Scientist: The starting design is a nanobody against a bacterial glucose-1-phosphate thymidylyltransferase.

The target sequence is: MGSNVNLGAGTKLSNLKNDGTEVTVRVEENTIKTGMRKFGAILGDGSMLGCNSVTNPGTVMGQDAWVYPNATISGFFPSKCIVKLKQKIETVCRA

The nanobody sequence is: QVQLVESGGGLVQPGGRLRLSCAASGFTSPPLLMQWYRQSPGTERELVAAIFMNTGETDYGDSVKGRFTISRDNAKTTVYLEMNSLKPEDTATYYCSAINLRGRYWGRGTQVTVSS

Structure prediction before any mutation:
């Protein structure tokens, strides 16, 4: 994890895949085997993760990236990106 | 240009000790994860140890846990592998690897032989 990374309350950096297999990371277009079953996230300096967000195992994020609250993310996120979460909420009346 | 240069390999008797070094140079984007792998003829490369360069957090392969220690220098340009209680099955070529935001890099390897 890089310097000056801000993790909102309740943020979780998951480090084990549900199926117990080796964690891979994606860096740009390349998928790299880590050789590790327990691998959290690599987060660049200055990045900010909103409250209750979750990084899945092997998440890589560049510098100065922002993640909205409640987002669950995996894969590669370039520097200076904003990861948004748009909810769709429906209301249905009961009979 | 990125270079990873391993050194410190050699011949040692069972129960012996060795210290490997991996000097990293030429990185425009700093390494985030550095690892030691090993490979014997006829086998796949096996992860031995890993260190997260910013935090110093470490992890180890099951067969070496408790016997090997990975570490780094203050400048984060060299990683070490301290190998204790060496066994014949530790005989292999040991490779340094680095992962940064641009990809993975490998060194040329250094030979470790544990034999009577």
């Amino acid at each position: 994890m890089g310097s000056n990374v801000n993790l909102g309350a309740g943020t979780k950096l998951s480090n084990l895949k549900n199926d117990g297999t080796e964690v891979t990371v994606r860096v740009e277009e390349n998928t790299i085997k880590t050789g590790m079953r327990k691998f959290g996230a690599i987060l660049g300096d200055g990045s900010m993760l909103g409250c209750n967000s979750v990084t899945n195992p092997g998440t890589v994020m560049g510098q100065d990236a922002w993640v909205y609250p409640n987002a669950t993310i995996s894969g590669f996120f370039p520097s200076k990106c904003i990861v948004k979460l748009k909810q769709k909420i429906e209301t249905v009346c009961r009979a | 240009q990125v270079q990873l240069v391993e050194s410190g390999g050699g011949l040692v008797q069972p129960g012996g000790r060795l210290r490997l070094s991996c000097a990293a140079s030429g990185f425009t984007s700093p390494p985030l994860l550095m690892q030691w792998y090993r490979q014997s003829p006829g086998t796949e490369r096996e992860l031995v140890a890993a260190i997260f360069m910013n935090t110093g957090e470490t992890d180890y392969g099951d067969s070496v846990k408790g016997r090997f220690t990975i570490s780094r220098d203050n400048a984060k340009t060299t990683v070490y592998l301290e190998m204790n209680s060496l066994k014949p099955e530790d005989t292999a070529t040991y490779y340094c690897s680095a992962i940064n935001l641009r990809g993975r890099y490998w060194g040329r390897g250094t030979q470790v032989t544990v034999s009577s």

Numbering runs straight along each chain, with no antibody scheme. How does the design sit?

Colleague: Every structure and binding effect here comes from calculation, not experiment. The nanobody lies mainly along the target's strand and loop from Ile32 to Ile42. In CDR1, Leu32 rests on target Ile42 and Leu33 on target Phe39. Framework Leu47 and CDR2's Ala50, Phe52 and Asp59 surround target Met36. In CDR3, Ile99 and Arg104 meet target Ile32. The binder's Gln35 and Tyr37 hydrogen-bond to the backbone of target Thr34, and its Arg104 to that of target Lys33.

Scientist: What happens with Leu33 to Trp, Asn54 to Arg and Asp59 to Glu together?

Colleague: Predicted affinity falls. The original residues lie against target Phe39, Met1 and Gly2, and Met36, respectively, with Asn54 only grazing. The variant has no reliable pose. All three side chains grow, so crowding is plausible, but none can be singled out.

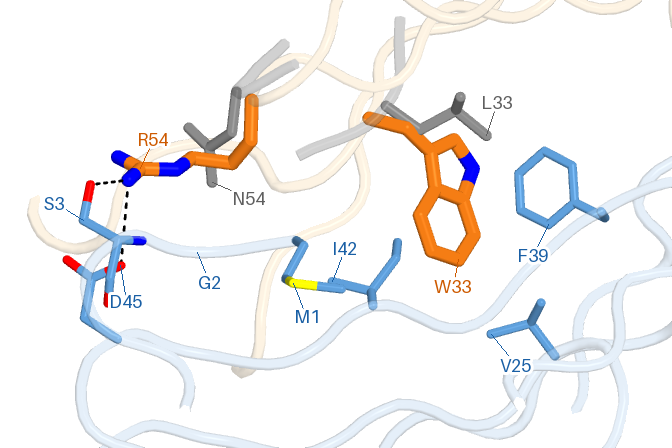
Leu33 to Trp and Asn54 to Arg near target Phe39, Met1 and Gly2, with old side chains gray, new ones orange and target residues blue. The close-ups each come from a single predicted structure, whose polar contacts are dashed; only those that persist from model to model count as bonds in the text.

Scientist: And Ile99 to Leu, in CDR3?

Colleague: The predicted effect is negative. Ile99 sits against target Ile32, and with leucine the placement becomes uncertain. The two are equally large and greasy but branch at different carbons, so shape probably matters.

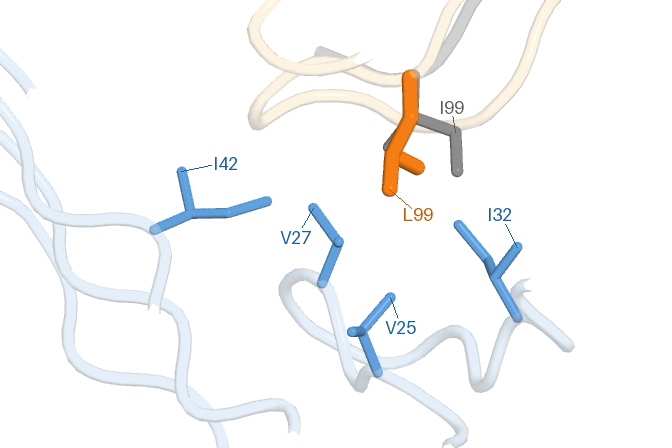
Ile99 to Leu beside target Val25, Val27 and Ile32.

Scientist: What about the opposite swap nearby, Leu101 to Ile?

Colleague: Predicted affinity is lower. Leu101 covers target Gly62, and the variant finds no dependable position. Glycine offers only backbone to lean on, and leucine's forked tip may reach it better.

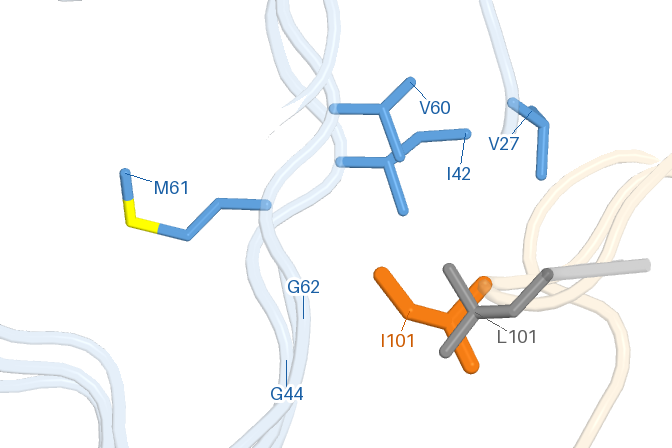
Leu101 to Ile near target Val60, Met61 and Gly62.

Scientist: How do Leu32 to Phe, Gln35 to Pro and Ile99 to Val fare together?

Colleague: They are predicted to be harmful, with no clear docking. Proline cannot supply Gln35's side-chain hydrogen bond to target Thr34, valine shortens the reach toward target Ile32, and phenylalanine adds bulk by target Ile42. Any could be responsible. The starting design remains the incumbent, the best so far.

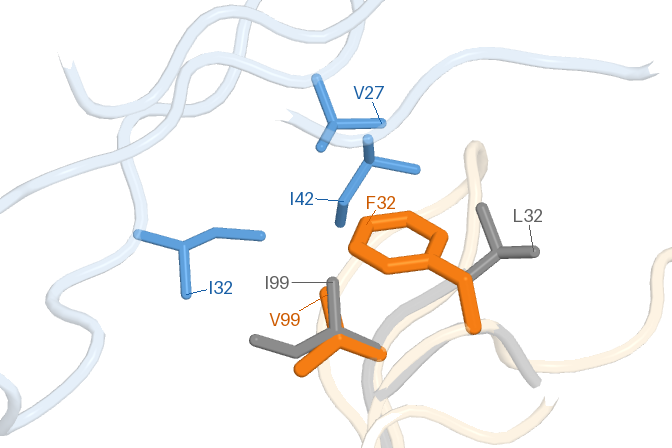
Leu32 to Phe and Ile99 to Val, overlaid on the earlier pose near target Ile32 and Ile42.

Scientist: What does Gly103 to Leu do in CDR3?

Colleague: Predicted affinity falls. Gly103 just brushes target Val27 and Ile32, and leucine yields no trustworthy pose despite those oily neighbors. Space may be short, or the loop may need glycine's backbone freedom.

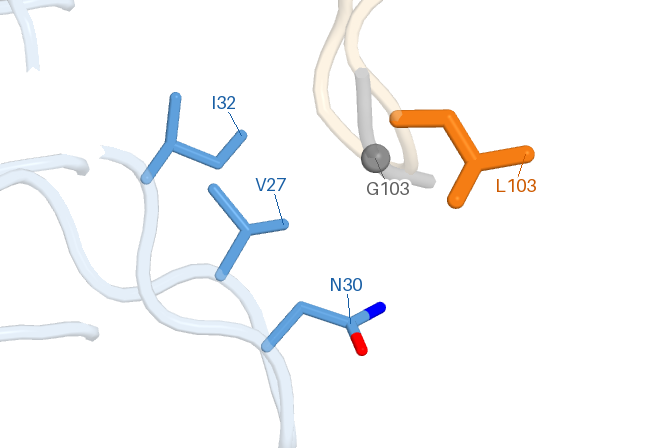
Gly103 to Leu near target Val27, Asn30 and Ile32.

Scientist: And Leu32 to Lys, in CDR1?

Colleague: Predicted affinity rises. Lysine keeps leucine's contact with target Ile42 and adds a salt bridge to target Asp45. A hydrocarbon stem with a positive tip seems to suit a spot where an oily residue neighbors an acid. This variant becomes the incumbent.

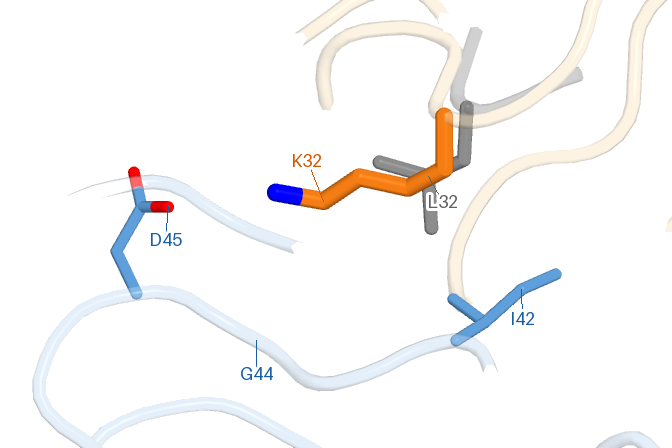
Leu32 to Lys beside target Ile42, Gly44 and Asp45.

Scientist: From there, what about Lys32 to Arg, Arg102 to Ala and Gly103 to Met?

Colleague: Predicted affinity is much lower, and the pose is unresolved. Arginine keeps the charge but may fit target Ile42 and Asp45 differently. Arg102 and Gly103 only skim the target around Val27. Given the earlier leucine at 103, methionine is a suspect, though not isolated.

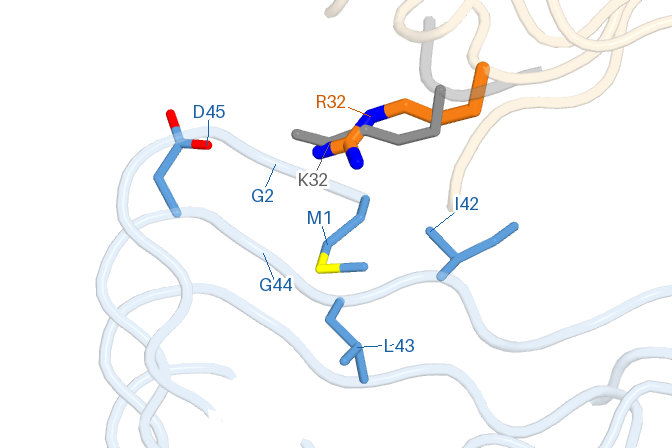
Lys32 to Arg near target Ile42 and Asp45.

Scientist: How does Arg104 to Leu fare?

Colleague: The predicted effect is strongly negative. Arg104 both presses on target Ile32 and hydrogen-bonds to the backbone of target Lys33. Leucine offers grease but no polar tip, which may be why no convincing complex emerges.

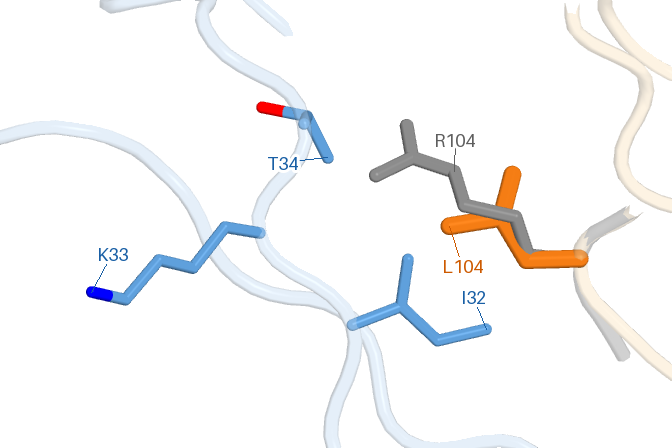
Arg104 to Leu, overlaid on the earlier pose beside target Ile32, Lys33 and Thr34.

Scientist: And Asn54 to Tyr with Gly103 to Val and Arg104 to Ser?

Colleague: Predicted affinity falls sharply. In the incumbent, Asn54 rests on target Gly2, while the other two face target Ile32. The variant has no settled pose. Serine lacks arginine's reach and valine removes the loop's glycine, but their shares and tyrosine's cannot be separated.

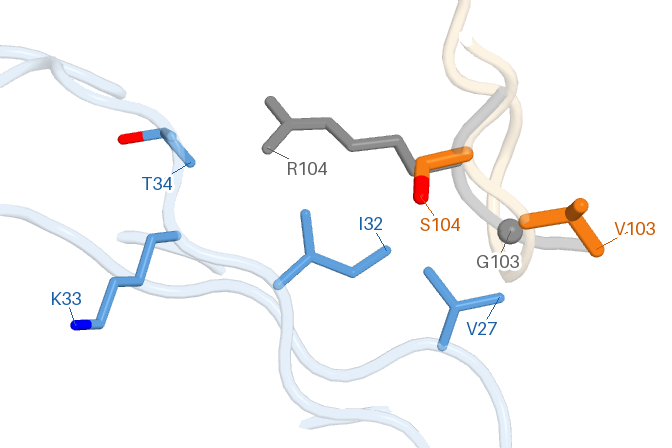
Arg104 to Ser and Gly103 to Val, overlaid on the earlier pose near target Val27, Ile32 and Lys33.

Scientist: What about Leu33 to Lys?

Colleague: It is predicted to be very harmful. Leu33 lies against target Phe39, and the lysine variant cannot be placed with confidence. A long, charged side chain may be hard to accommodate by that ring and target Met36.

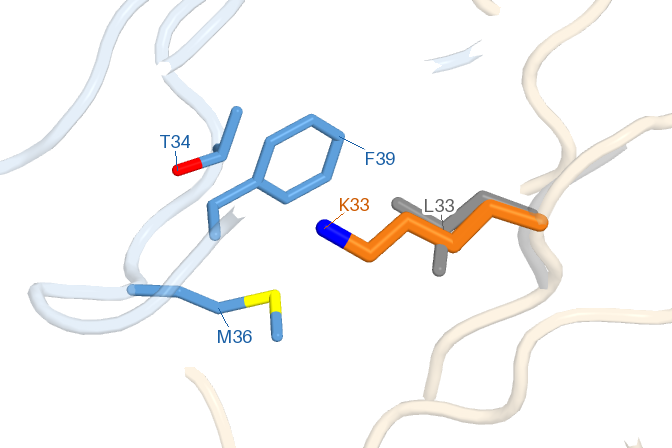
Leu33 to Lys, overlaid on the earlier pose near target Thr34, Met36 and Phe39.

Scientist: And Ala50 to Arg, in CDR2?

Colleague: Predicted affinity is far lower. Ala50's methyl group touches target Met36, and with arginine the binding arrangement is unclear. It likely brings too much bulk and charge into a snug, nonpolar spot.

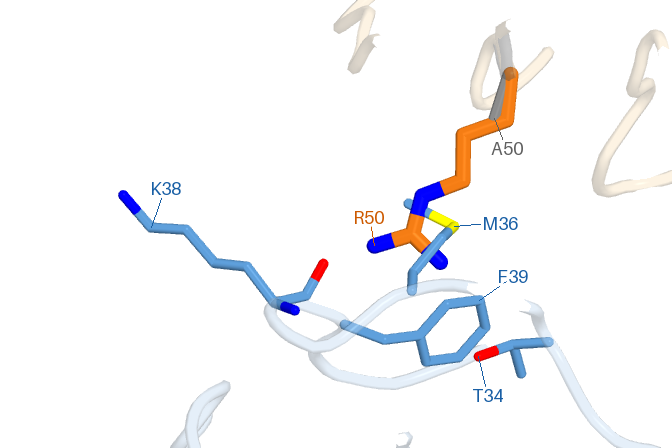
Ala50 to Arg, overlaid on the earlier pose near target Met36, Lys38 and Phe39.

Scientist: What happens with Arg104 to Gly?

Colleague: Predicted affinity falls steeply, with no credible pose. Glycine has no side chain to lay on target Ile32 or extend toward target Lys33. Together with leucine and serine, this suggests that arginine's length and polar end both count.

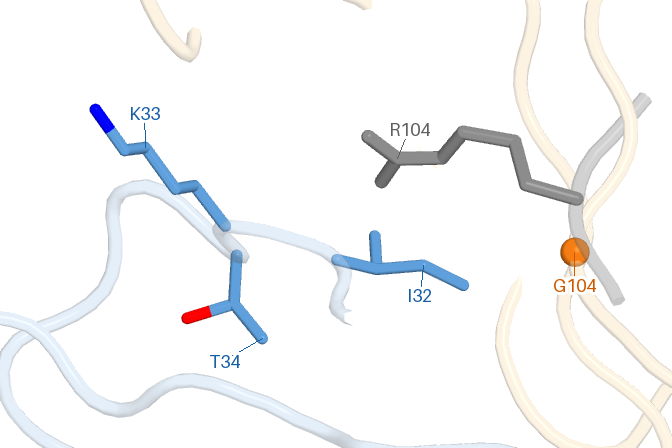
Arg104 to Gly beside target Ile32, Lys33 and Thr34.

Scientist: How about Asp59 to Glu, Leu101 to Pro and Gly103 to Leu together?

Colleague: The predicted effect is heavily negative, and the docking is indeterminate. Asp59 normally meets target Met36, and Leu101 target Gly62. Proline could distort CDR3, and leucine at 103 is already unfavorable alone, so this says little about glutamate. The incumbent still carries only Leu32 to Lys.

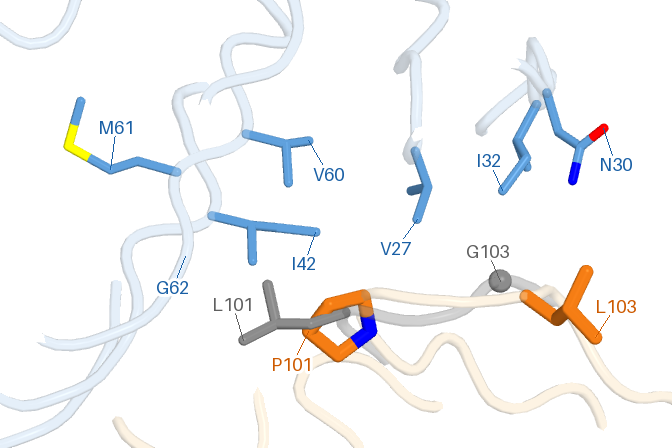
Leu101 to Pro and Gly103 to Leu, overlaid on the earlier pose near target Val27, Ile32 and Gly62.

Scientist: And Leu33 to Gly, Phe52 to Tyr and Arg102 to Asn?

Colleague: Predicted affinity is much higher, making this the incumbent. Tyr52 keeps phenylalanine's contacts with target Met36 and Phe39, adds target Gly40, and hydrogen-bonds to the backbone of target Ala41. Gly33 now only grazes target Phe39, while Asn102 touches target Val27 as lightly as arginine does. Removing leucine may let tyrosine settle with its hydroxyl against the backbone, but no replacement is tested alone.

Scientist: Does the rest of the interface move?

Colleague: Its contacts shift. Binder Ala50 gains target Gly35, Glu57 gains target Lys38, and Asp59 hydrogen-bonds to the backbone of target Arg37. Lost are Lys32's salt bridge, Tyr37's bond to target Thr34 and Asn54's contact with target Gly2.

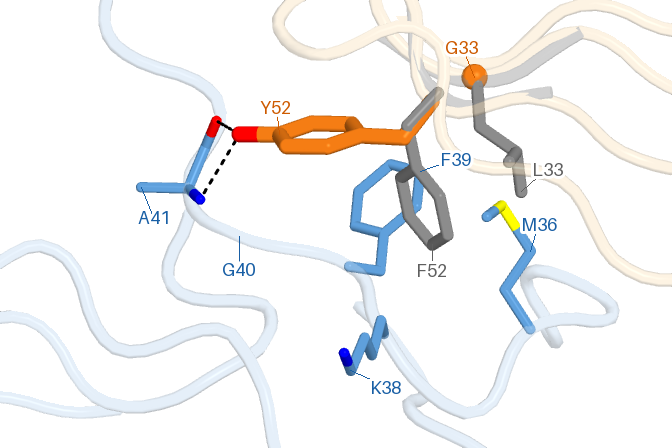
Phe52 to Tyr and Leu33 to Gly near target Met36, Phe39, Gly40 and Ala41, with the old binder overlaid on the new pose.

Scientist: What does Gly56 to Asp do in CDR2?

Colleague: It is predicted to be severely harmful, leaving the pose in doubt. Gly56 has no steady contact with the target, so contacts do not explain this. The loop may need glycine to turn.

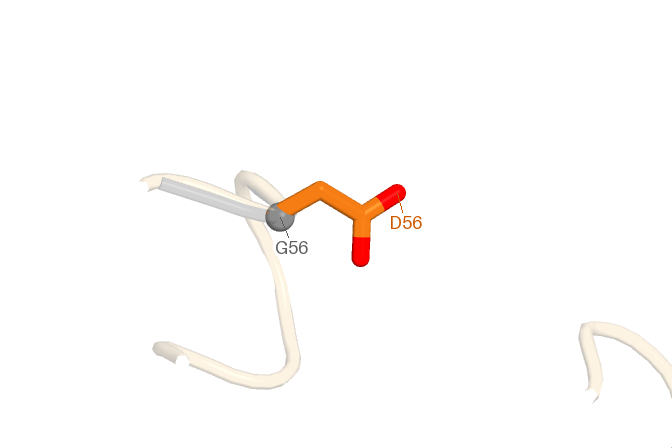
Gly56 to Asp, overlaid on the earlier pose, with no target residue close enough to draw.

Scientist: And Gln35 to Arg?

Colleague: Predicted affinity falls a long way. Gln35 hydrogen-bonds to the backbone of target Thr34, and the variant has no well-defined placement. Arginine can donate hydrogen bonds too, but its length and charge probably fit poorly where a neutral amide sits.

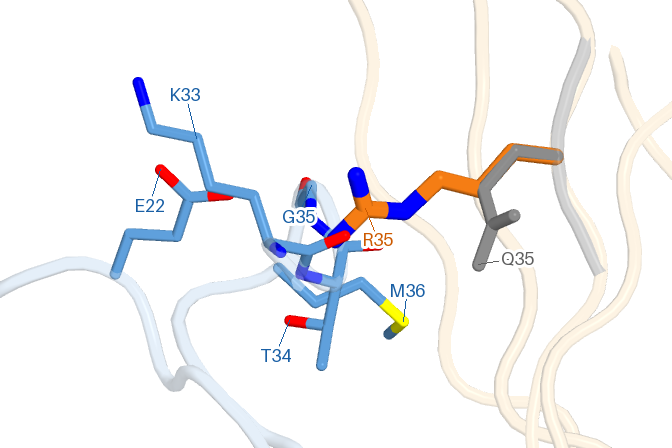
Gln35 to Arg, overlaid on the earlier pose near target Lys33, Thr34 and Gly35.

Scientist: What about Asp59 to Glu on its own?

Colleague: It is predicted to be helpful. Glutamate keeps the contact with target Met36 and the bond to the backbone of target Arg37, and now also lies against that arginine. The extra methylene apparently adds reach while preserving the charge. A replacement present in two unfavorable combinations thus helps alone, though in a changed binder. This is the new incumbent.

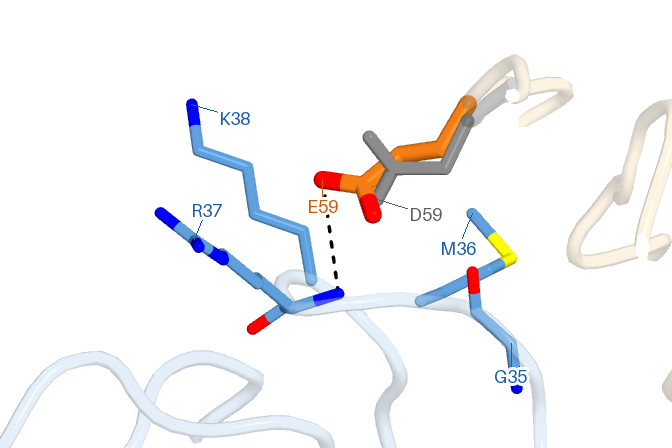
Asp59 to Glu beside target Met36, Arg37 and Lys38.

Scientist: And Gly103 to Arg?

Colleague: Predicted affinity is far lower, so the incumbent stays. Glycine's faint contact with target Val27 and Ile32 gives way to an uncertain pose. Every side chain tried here, oily or charged, comes with a loss, suggesting a need for space or flexibility.

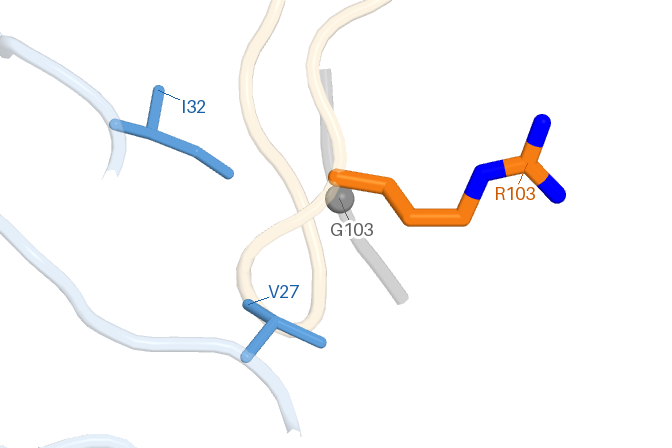
Gly103 to Arg, overlaid on the earlier pose near target Val27 and Ile32.

Scientist: Which design is best overall?

Colleague: The one carrying Leu32 to Lys, Leu33 to Gly, Phe52 to Tyr, Asp59 to Glu and Arg102 to Asn. Its predicted affinity is far higher than the starting design's, and its interface is modelled with confidence.

Its sequence is: QVQLVESGGGLVQPGGRLRLSCAASGFTSPPKGMQWYRQSPGTERELVAAIYMNTGETEYGDSVKGRFTISRDNAKTTVYLEMNSLKPEDTATYYCSAINLNGRYWGRGTQVTVSS

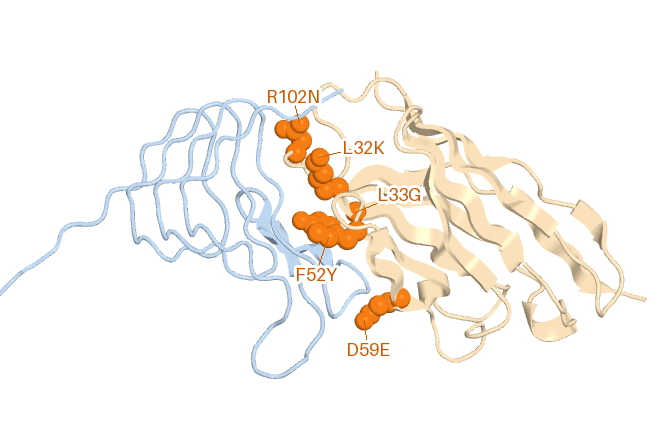
The whole final complex, with the target pale blue, the binder pale orange and side chains that differ from the start as orange spheres.

Scientist: So what does this target want from a binder?

Colleague: The predictions favor close nonpolar contact combined with hydrogen bonds to its exposed backbone. Around target Met36, that means small Ala50, aromatic Tyr52 reaching the backbone of target Ala41, and long, acidic Glu59 at target Arg37, supported by Leu47 and Glu57. Tyr52 is favored in company with Gly33 and Asn102.

Along the target's Ile32 to Thr34, they favor branched Ile99, Arg104 with its long stem and polar tip, and the neutral amide of Gln35. Lys32 rests on target Ile42, though its salt bridge is absent from the final model.

They argue against long, charged side chains at binder positions 33, 35 and 50, against shortening Arg104, and against replacing Gly56 or Gly103. Even exchanging leucine and isoleucine at binder positions 99 or 101 lowers predicted affinity.